# Mutating a nanobody against a GIY-YIG nuclease

The target is a GIY-YIG nuclease from Pseudomonadota, possibly a single domain of it: MKRQPTVYILASKGNGTLYTGVTSDLVKRVWQHREELAEGFTKKYSVKTLVWFEQHSTMETAITSEKLIKNWKRAWKIRLIKESNPEWRDLYQEIL

The binder starts as this 124-residue nanobody: QVQLQESGGGLVQPGGSLRLSCAASGRTFSIFAMGWFRQAPGKGREFVASIGLIERTTDYTDSVKGRFTISRDNAKNTMYLQMNNLKPEDTATYYCARGRGLAATSSEEKYRHWGQGTQVTVSS

Structure prediction before any mutation:
């Protein structure tokens, strides 16, 4: 896929622990999470499966979206994920 | 389940105005992008306008810029299309659609749920 500003959600498993992030290079960033090369929450809790993402035209819009999603109730995050990915599939192969 | 109901279509003279409404039922209207598409007789469905979760993120097809305005009222679960200075070329069935994500987009495949359509006819 093209490199663009992207907001994304990782999960530890289907309906598991969630992490929201933003990046300008989704493939590289998800690879880093999958290899546990990024320190912090995702490494500590093995939150590395890409379950949702959205490309944006600007980094400003992507960051704003990331901040909004981070403040959502868990139920809203799950609804967002399941709208496009009801089976909680690992989307990594689809972005390569 | 999400259901979308368009209203506000009708017959109007060139130069006239109409306001379309799209009432959404079901969960989480306020977190998804919304859009308007239209289909004239004998043609494919084309993008008209979209509005994202972030209010300032709107997109319009070139032929309607400056004449049409998309808006949303999340408290009422309703999206609107204000159509001014209507032209015969605007004659079509207008469909509202709810996106799979947050961002305004012209890409039809990004919309999961669709209304039944409302007819707009611009004629003398």
């Amino acid at each position: 896929m093209k490199r663009q500003p992207t907001v994304y959600i990782l999960a530890s498993k289907g309906n598991g622990t969630l992490y929201t992030g933003v990046t300008s290079d989704l493939v590289k960033r998800v690879w880093q999470h999958r290899e546990e090369l990024a320190e912090g929450f995702t490494k500590k809790y093995s939150v590395k499966t890409l379950v949702w993402f959205e490309q944006h035209s600007t980094m400003e819009t992507a960051i704003t979206s990331e901040k909004l999603i981070k403040n959502w109730k868990r139920a809203w995050k799950i609804r967002l994920i399941k709208e496009s990915n009801p089976e909680w599939r690992d989307l990594y192969q689809e972005i390569l | 389940q999400v259901q979308l109901q368009e209203s506000g279509g009708g017959l109007v003279q060139p130069g006239g105005s109409l306001r379309l409404s799209c009432a959404a039922s079901g969960r989480t209207f306020s977190i998804f992008a919304m859009g308007w598409f239209r289909q004239a007789p004998g043609k494919g469905r084309e993008f008209v306008a979209s509005i994202g979760l972030i209010e300032r993120t709107t997109d319009y097809t070139d032929s309607v810029k400056g004449r049409f305005t998309i808006s949303r009222d999340n408290a009422k679960n309703t999206m609107y299309l204000q159509m001014n200075n209507l032209k015969p070329e605007d004659t079509a069935t207008y469909y509202c659609a709810r996106g799979r994500g947050l961002a305004a987009t012209s890409s039809e495949e990004k919309y999961r749920h669709w209304g039944q359509g409302t007819q707009v006819t611009v004629s003398s």

At the site, the nanobody's CDR1 meets target W72, W76, R79, L80 and E83, while CDR2 lies against helical T64 and L68. CDR3 reaches strand residues W52 and E54, the neighbouring hydrophobic surface, and E83.

Every structure and every gain, loss or tie below is a computed estimate, not a measurement. Numbering runs sequentially along each chain, without an antibody scheme. Each step mutates the incumbent, the best binder so far.

## Step 1: T to I at position 57

Changing T to I at position 57 in CDR2 leaves computed binding about level. Threonine only grazes target T61, whereas isoleucine rests against it, and binder F32 picks up target R79. The added contact apparently counts for little, and the incumbent stays.

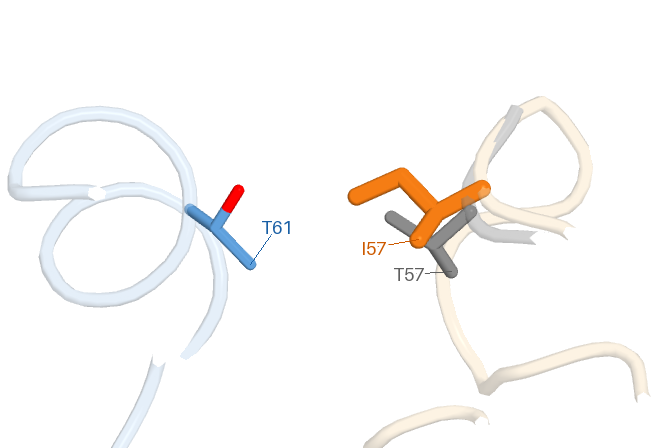
T to I at 57 beside target T61, with the old side chain gray, the new one orange and target residues blue. These views use one predicted model apiece and draw its polar contacts as dashes; a bond that most other predictions lack is treated as absent in the text.

## Step 2: R to G at 27, F to L at 32, L to E at 102

Together, R to G at position 27, F to L at 32 and L to E at 102 send computed binding sharply down, with no reliable pose. In the incumbent, R27 lies against target R79, F32 covers target L80 and E83, and L102 nestles among target W52, I69, W72 and L80. Burying a charge there is plausibly costly, but no single mutation can be blamed.

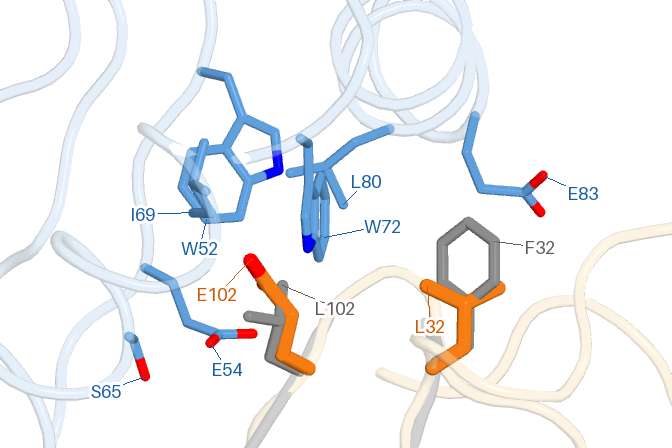
L to E at 102 and F to L at 32, laid onto the earlier pose near target W52, I69, W72 and L80.

## Step 3: I to V at 31, F to L at 32, G to D at 101

Combining I to V at position 31, F to L at 32 and G to D at 101 is expected to reduce affinity greatly. No trustworthy pose emerges. Two CDR1 side chains shrink, including I31, which touches target W72 and W76, and an acid appears where glycine skims target E54 and L80. Lost packing or repulsion could each contribute.

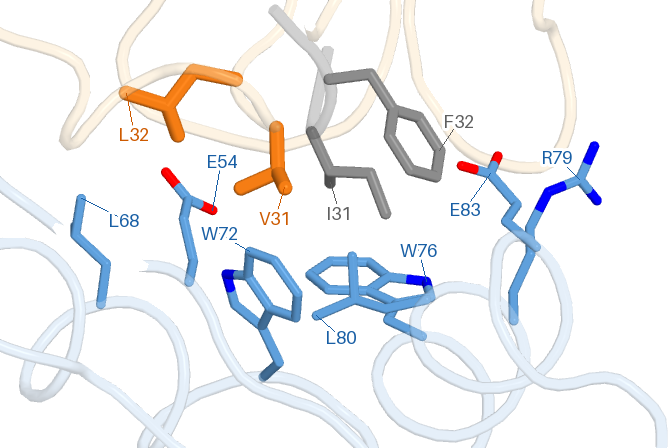
I to V at 31 and F to L at 32, with target W72, W76, L80 and E83.

## Step 4: L to W at position 53

With L to W at position 53 in CDR2, computed binding goes down. Leucine sits against target L68, while tryptophan merely brushes L68, W72 and W76. Binder L102 also loses target W52, and binder R112 its packing against target E83. The large ring seems to fit poorly, so leucine stays.

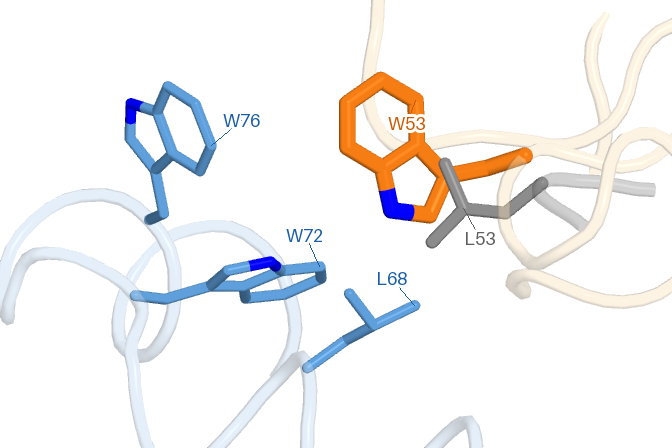
L to W at 53, with target L68, W72 and W76.

## Step 5: R to I at position 100

Swapping R to I at position 100 in CDR3 is expected to enhance affinity. Arginine makes only glancing contact with target W52, L80, E83 and S84. Isoleucine settles against E83, although binder R112 stops packing there. A compact hydrophobe may suit the carbon stem of that glutamate better than a long, flexible cation. This becomes the incumbent.

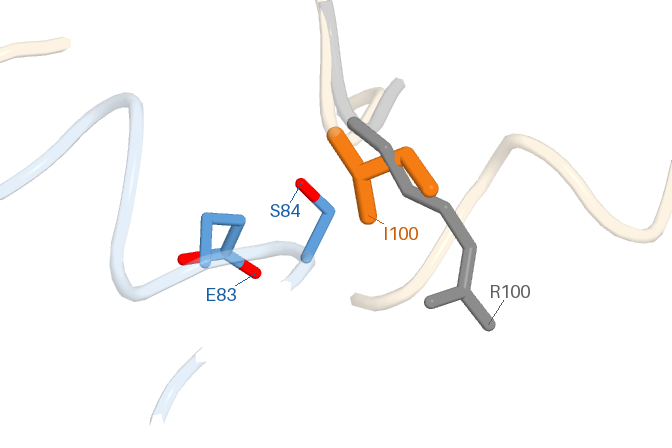
R to I at 100, with target E83 and S84.

## Step 6: L to F at position 102

Computed binding drops steeply after L to F at position 102, and the nanobody cannot be placed with confidence. Leucine fits among target W52, I69, W72 and L80 while its backbone hydrogen bonds to target E54. Phenylalanine is also hydrophobic, so bulk or shape is the likely problem.

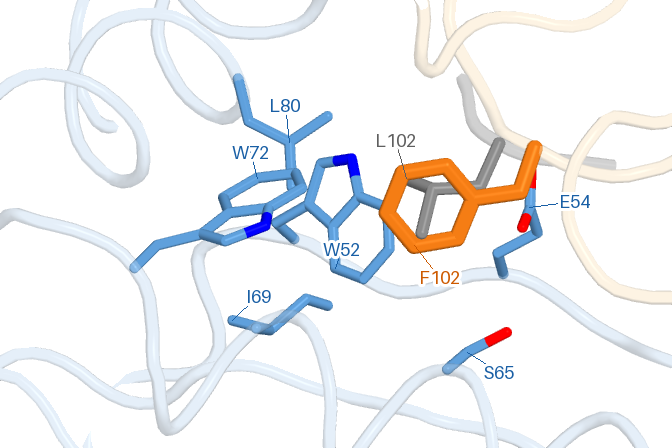
L to F at 102 among target W52, E54, I69, W72 and L80.

## Step 7: F to K at 32, A to R at 103, R to E at 112

The trio of F to K at position 32, A to R at 103 and R to E at 112 is expected to reduce affinity severely, leaving no dependable pose. Lysine replaces the ring on target L80, arginine replaces a small residue against target E54, and an acid replaces the arginine bonded to target E83's backbone. Any of these could be responsible.

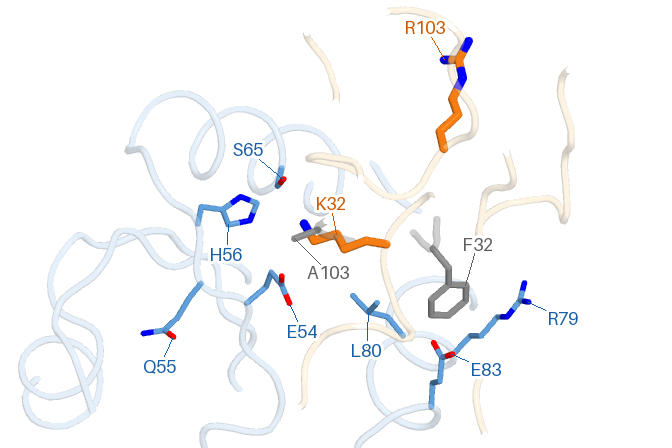
F to K at 32 and A to R at 103, with target E54, H56, L80 and E83.

## Step 8: F to L at 32, L to P at 53, L to Y at 102

When F to L at position 32 joins L to P at 53 and L to Y at 102, computed binding goes far down and the pose is uncertain. All three original residues pack against the target. Tyrosine may crowd the space as phenylalanine seems to, and proline could distort CDR2, but their effects cannot be separated.

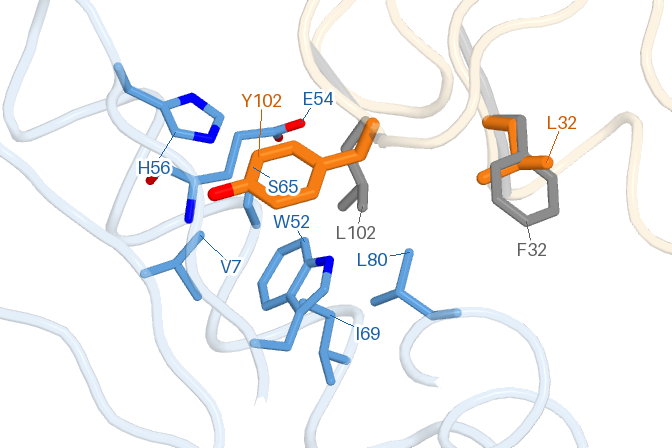
L to Y at 102 and F to L at 32, laid onto the earlier pose near target W52, I69 and L80.

## Step 9: R to K at position 98

Exchanging R to K at position 98 in CDR3 has little effect on computed binding. Both residues form a salt bridge with target E83, though lysine also sits near the positive target R79. Either cation appears adequate, and the incumbent keeps arginine.

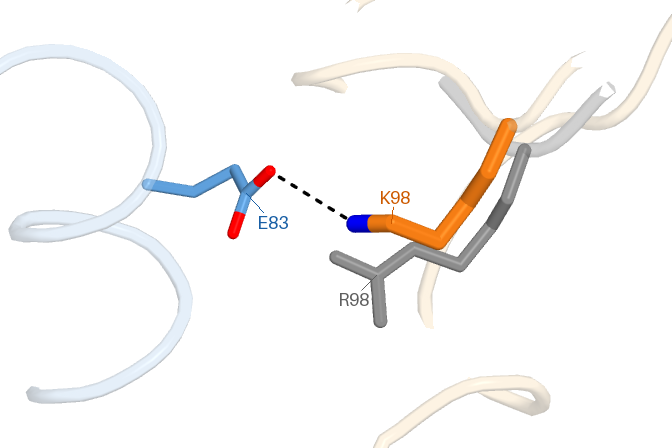
R to K at 98 beside target E83.

## Step 10: L to V at position 102

Going from L to V at position 102 is expected to enhance affinity greatly. Valine retains the backbone hydrogen bond to target E54 and the packing on I69 and L80, but gives up W52 and W72. The contacts alone do not explain the gain; perhaps the space is tight, and a smaller, strand-favoring residue seats better. Valine is carried forward.

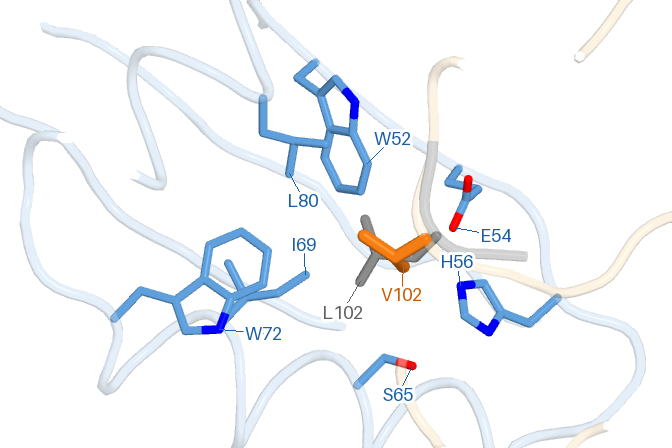
L to V at 102 among target W52, E54, I69, W72 and L80.

## Step 11: I to R at position 54

After I to R at position 54 in CDR2, computed binding goes down heavily. Isoleucine lies along target T61, T64 and S65. The pose shifts, and arginine instead pairs with target E87, close to the like-charged R89. That salt bridge apparently cannot replace a snug fit on the helix.

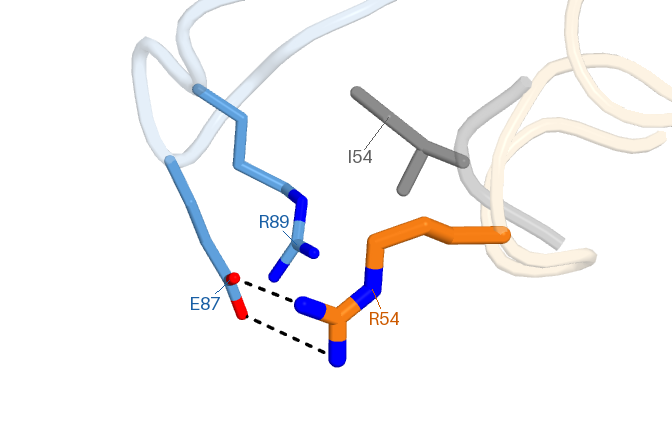
I to R at 54, with the old binder laid onto the new pose near target E87 and R89.

## Step 12: V to R at position 102

Mutating V to R at position 102 is expected to reduce affinity drastically, and no credible pose remains. A long, charged side chain probably cannot occupy valine's cramped spot against target I69 and L80.

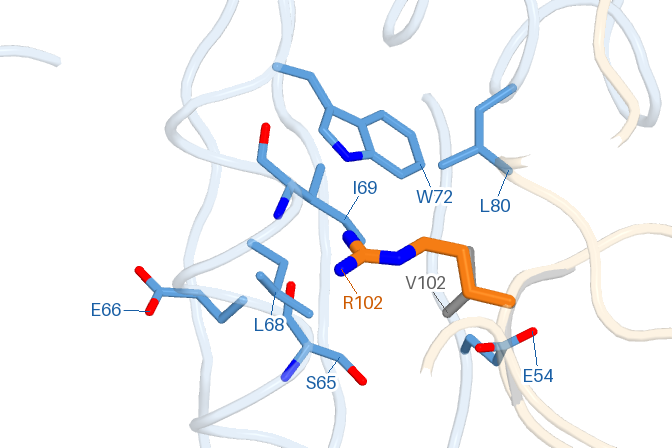
V to R at 102, laid onto the earlier pose near target E54, I69 and L80.

## Step 13: S to Y at position 30

Computed binding holds roughly steady with S to Y at position 30 in CDR1. Serine grazes target W76, and tyrosine finds no lasting partner. Binder R112 regains a salt bridge to target E83, but the incumbent is unchanged.

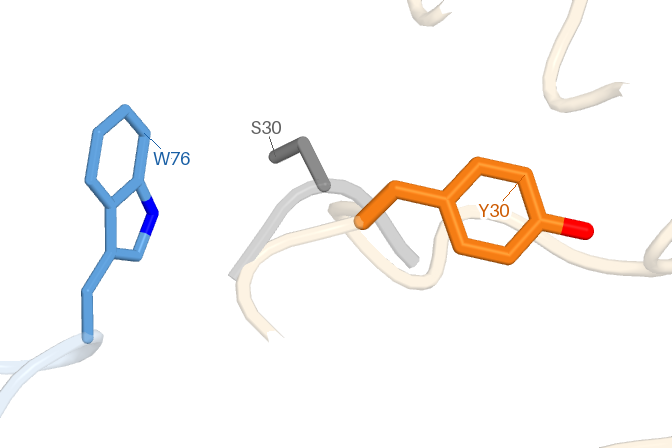
S to Y at 30 near target W76.

## Step 14: S to P at 30, I to V at 54, T to R at 57

With S to P at position 30, I to V at 54 and T to R at 57, computed binding goes up. Proline packs against target W76, which serine only skims. Valine keeps target T64 and S65 but releases T61, and arginine trades a faint touch on T61 for a salt bridge with target E60.

Elsewhere, binder L53 gains target S65 and I69, binder R112 bridges to target E83, and binder R27 no longer sits near target R79's like charge. The mutations share the credit, and all three enter the incumbent.

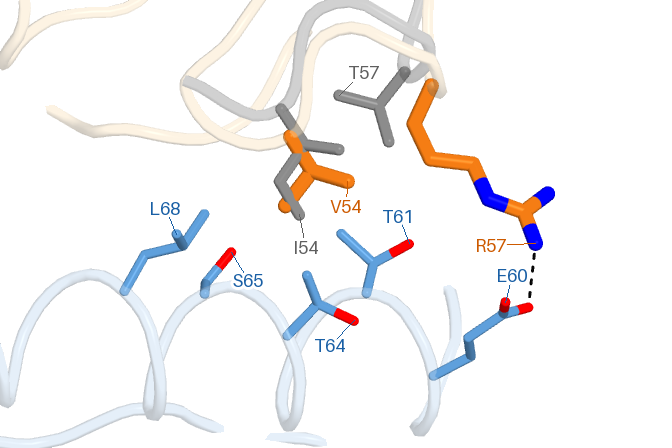
I to V at 54 and T to R at 57, with target E60, T61, T64 and S65.

## Step 15: R to Y at position 56

The change from R to Y at position 56 in CDR2 is expected to reduce affinity. Arginine forms a salt bridge with target E60, while tyrosine makes no stable contact. Binder F29, E55 and V102 gain packing, but T28 and L53 lose some. The charge pair probably matters, so arginine stays.

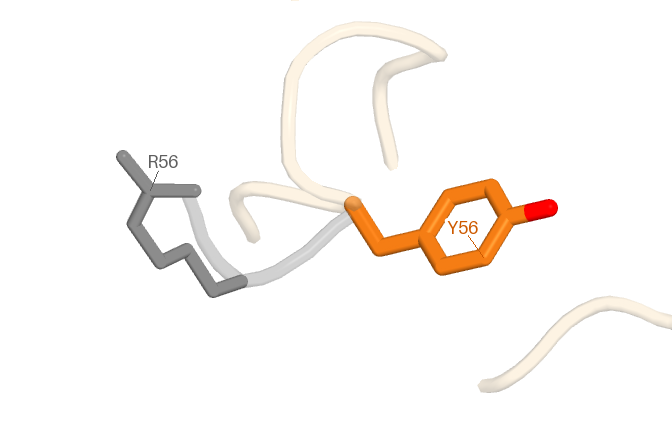
R to Y at 56, with the old binder laid onto the new pose and no target residue close enough to draw.

## Step 16: A to I at position 103

Computed binding falls a long way with A to I at position 103 in CDR3. Isoleucine preserves alanine's backbone hydrogen bond to target E54 and its contact with target H56, and adds packing on E54. However, binder V102 loses target I69 and binder L53 loses target S65, suggesting that the extra bulk props the interface open.

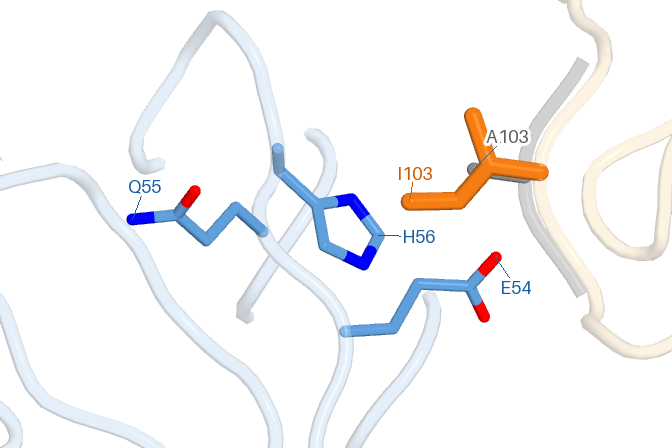
A to I at 103, with target E54, Q55 and H56.

## What this target wants

The best design comes from step 14 and carries P30, V54, R57, I100 and V102. Its computed binding is far above that of the start, with a confidently predicted interface.

Final sequence: QVQLQESGGGLVQPGGSLRLSCAASGRTFPIFAMGWFRQAPGKGREFVASIGLVERRTDYTDSVKGRFTISRDNAKNTMYLQMNNLKPEDTATYYCARGIGVAATSSEEKYRHWGQGTQVTVSS

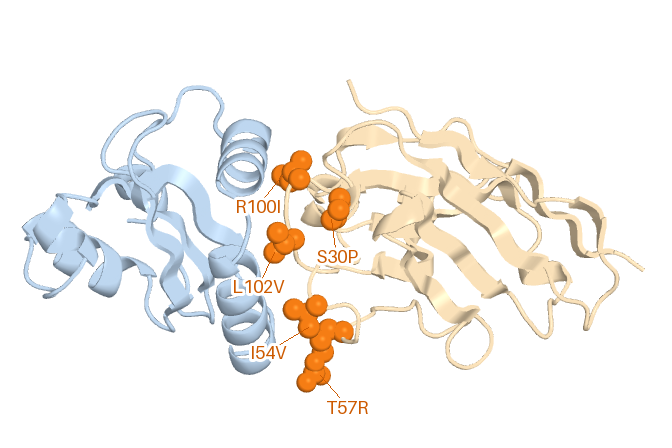
The final complex, with the target pale blue, the binder pale orange and side chains that differ from the start as orange spheres.

The predictions favor small residues at binder positions 102 and 103, whose backbones bond to target E54: valine against target I69 and L80, then alanine. Around them, they favor moderate hydrophobes, with L53 and V54 on the helix spanning target T64 to I69, and I100 against target E83. Binder P30, I31 and F32 cover the patch around target W76 and L80, though these particular side chains are never tested in isolation.

Positive charges suit the acidic edges, with binder R56 and R57 facing target E60, and R112 plus arginine or lysine at 98 facing target E83. The models argue against aromatic or charged residues at binder position 102, extra bulk at 53 or 103, arginine at 54, and giving up the charge at 56.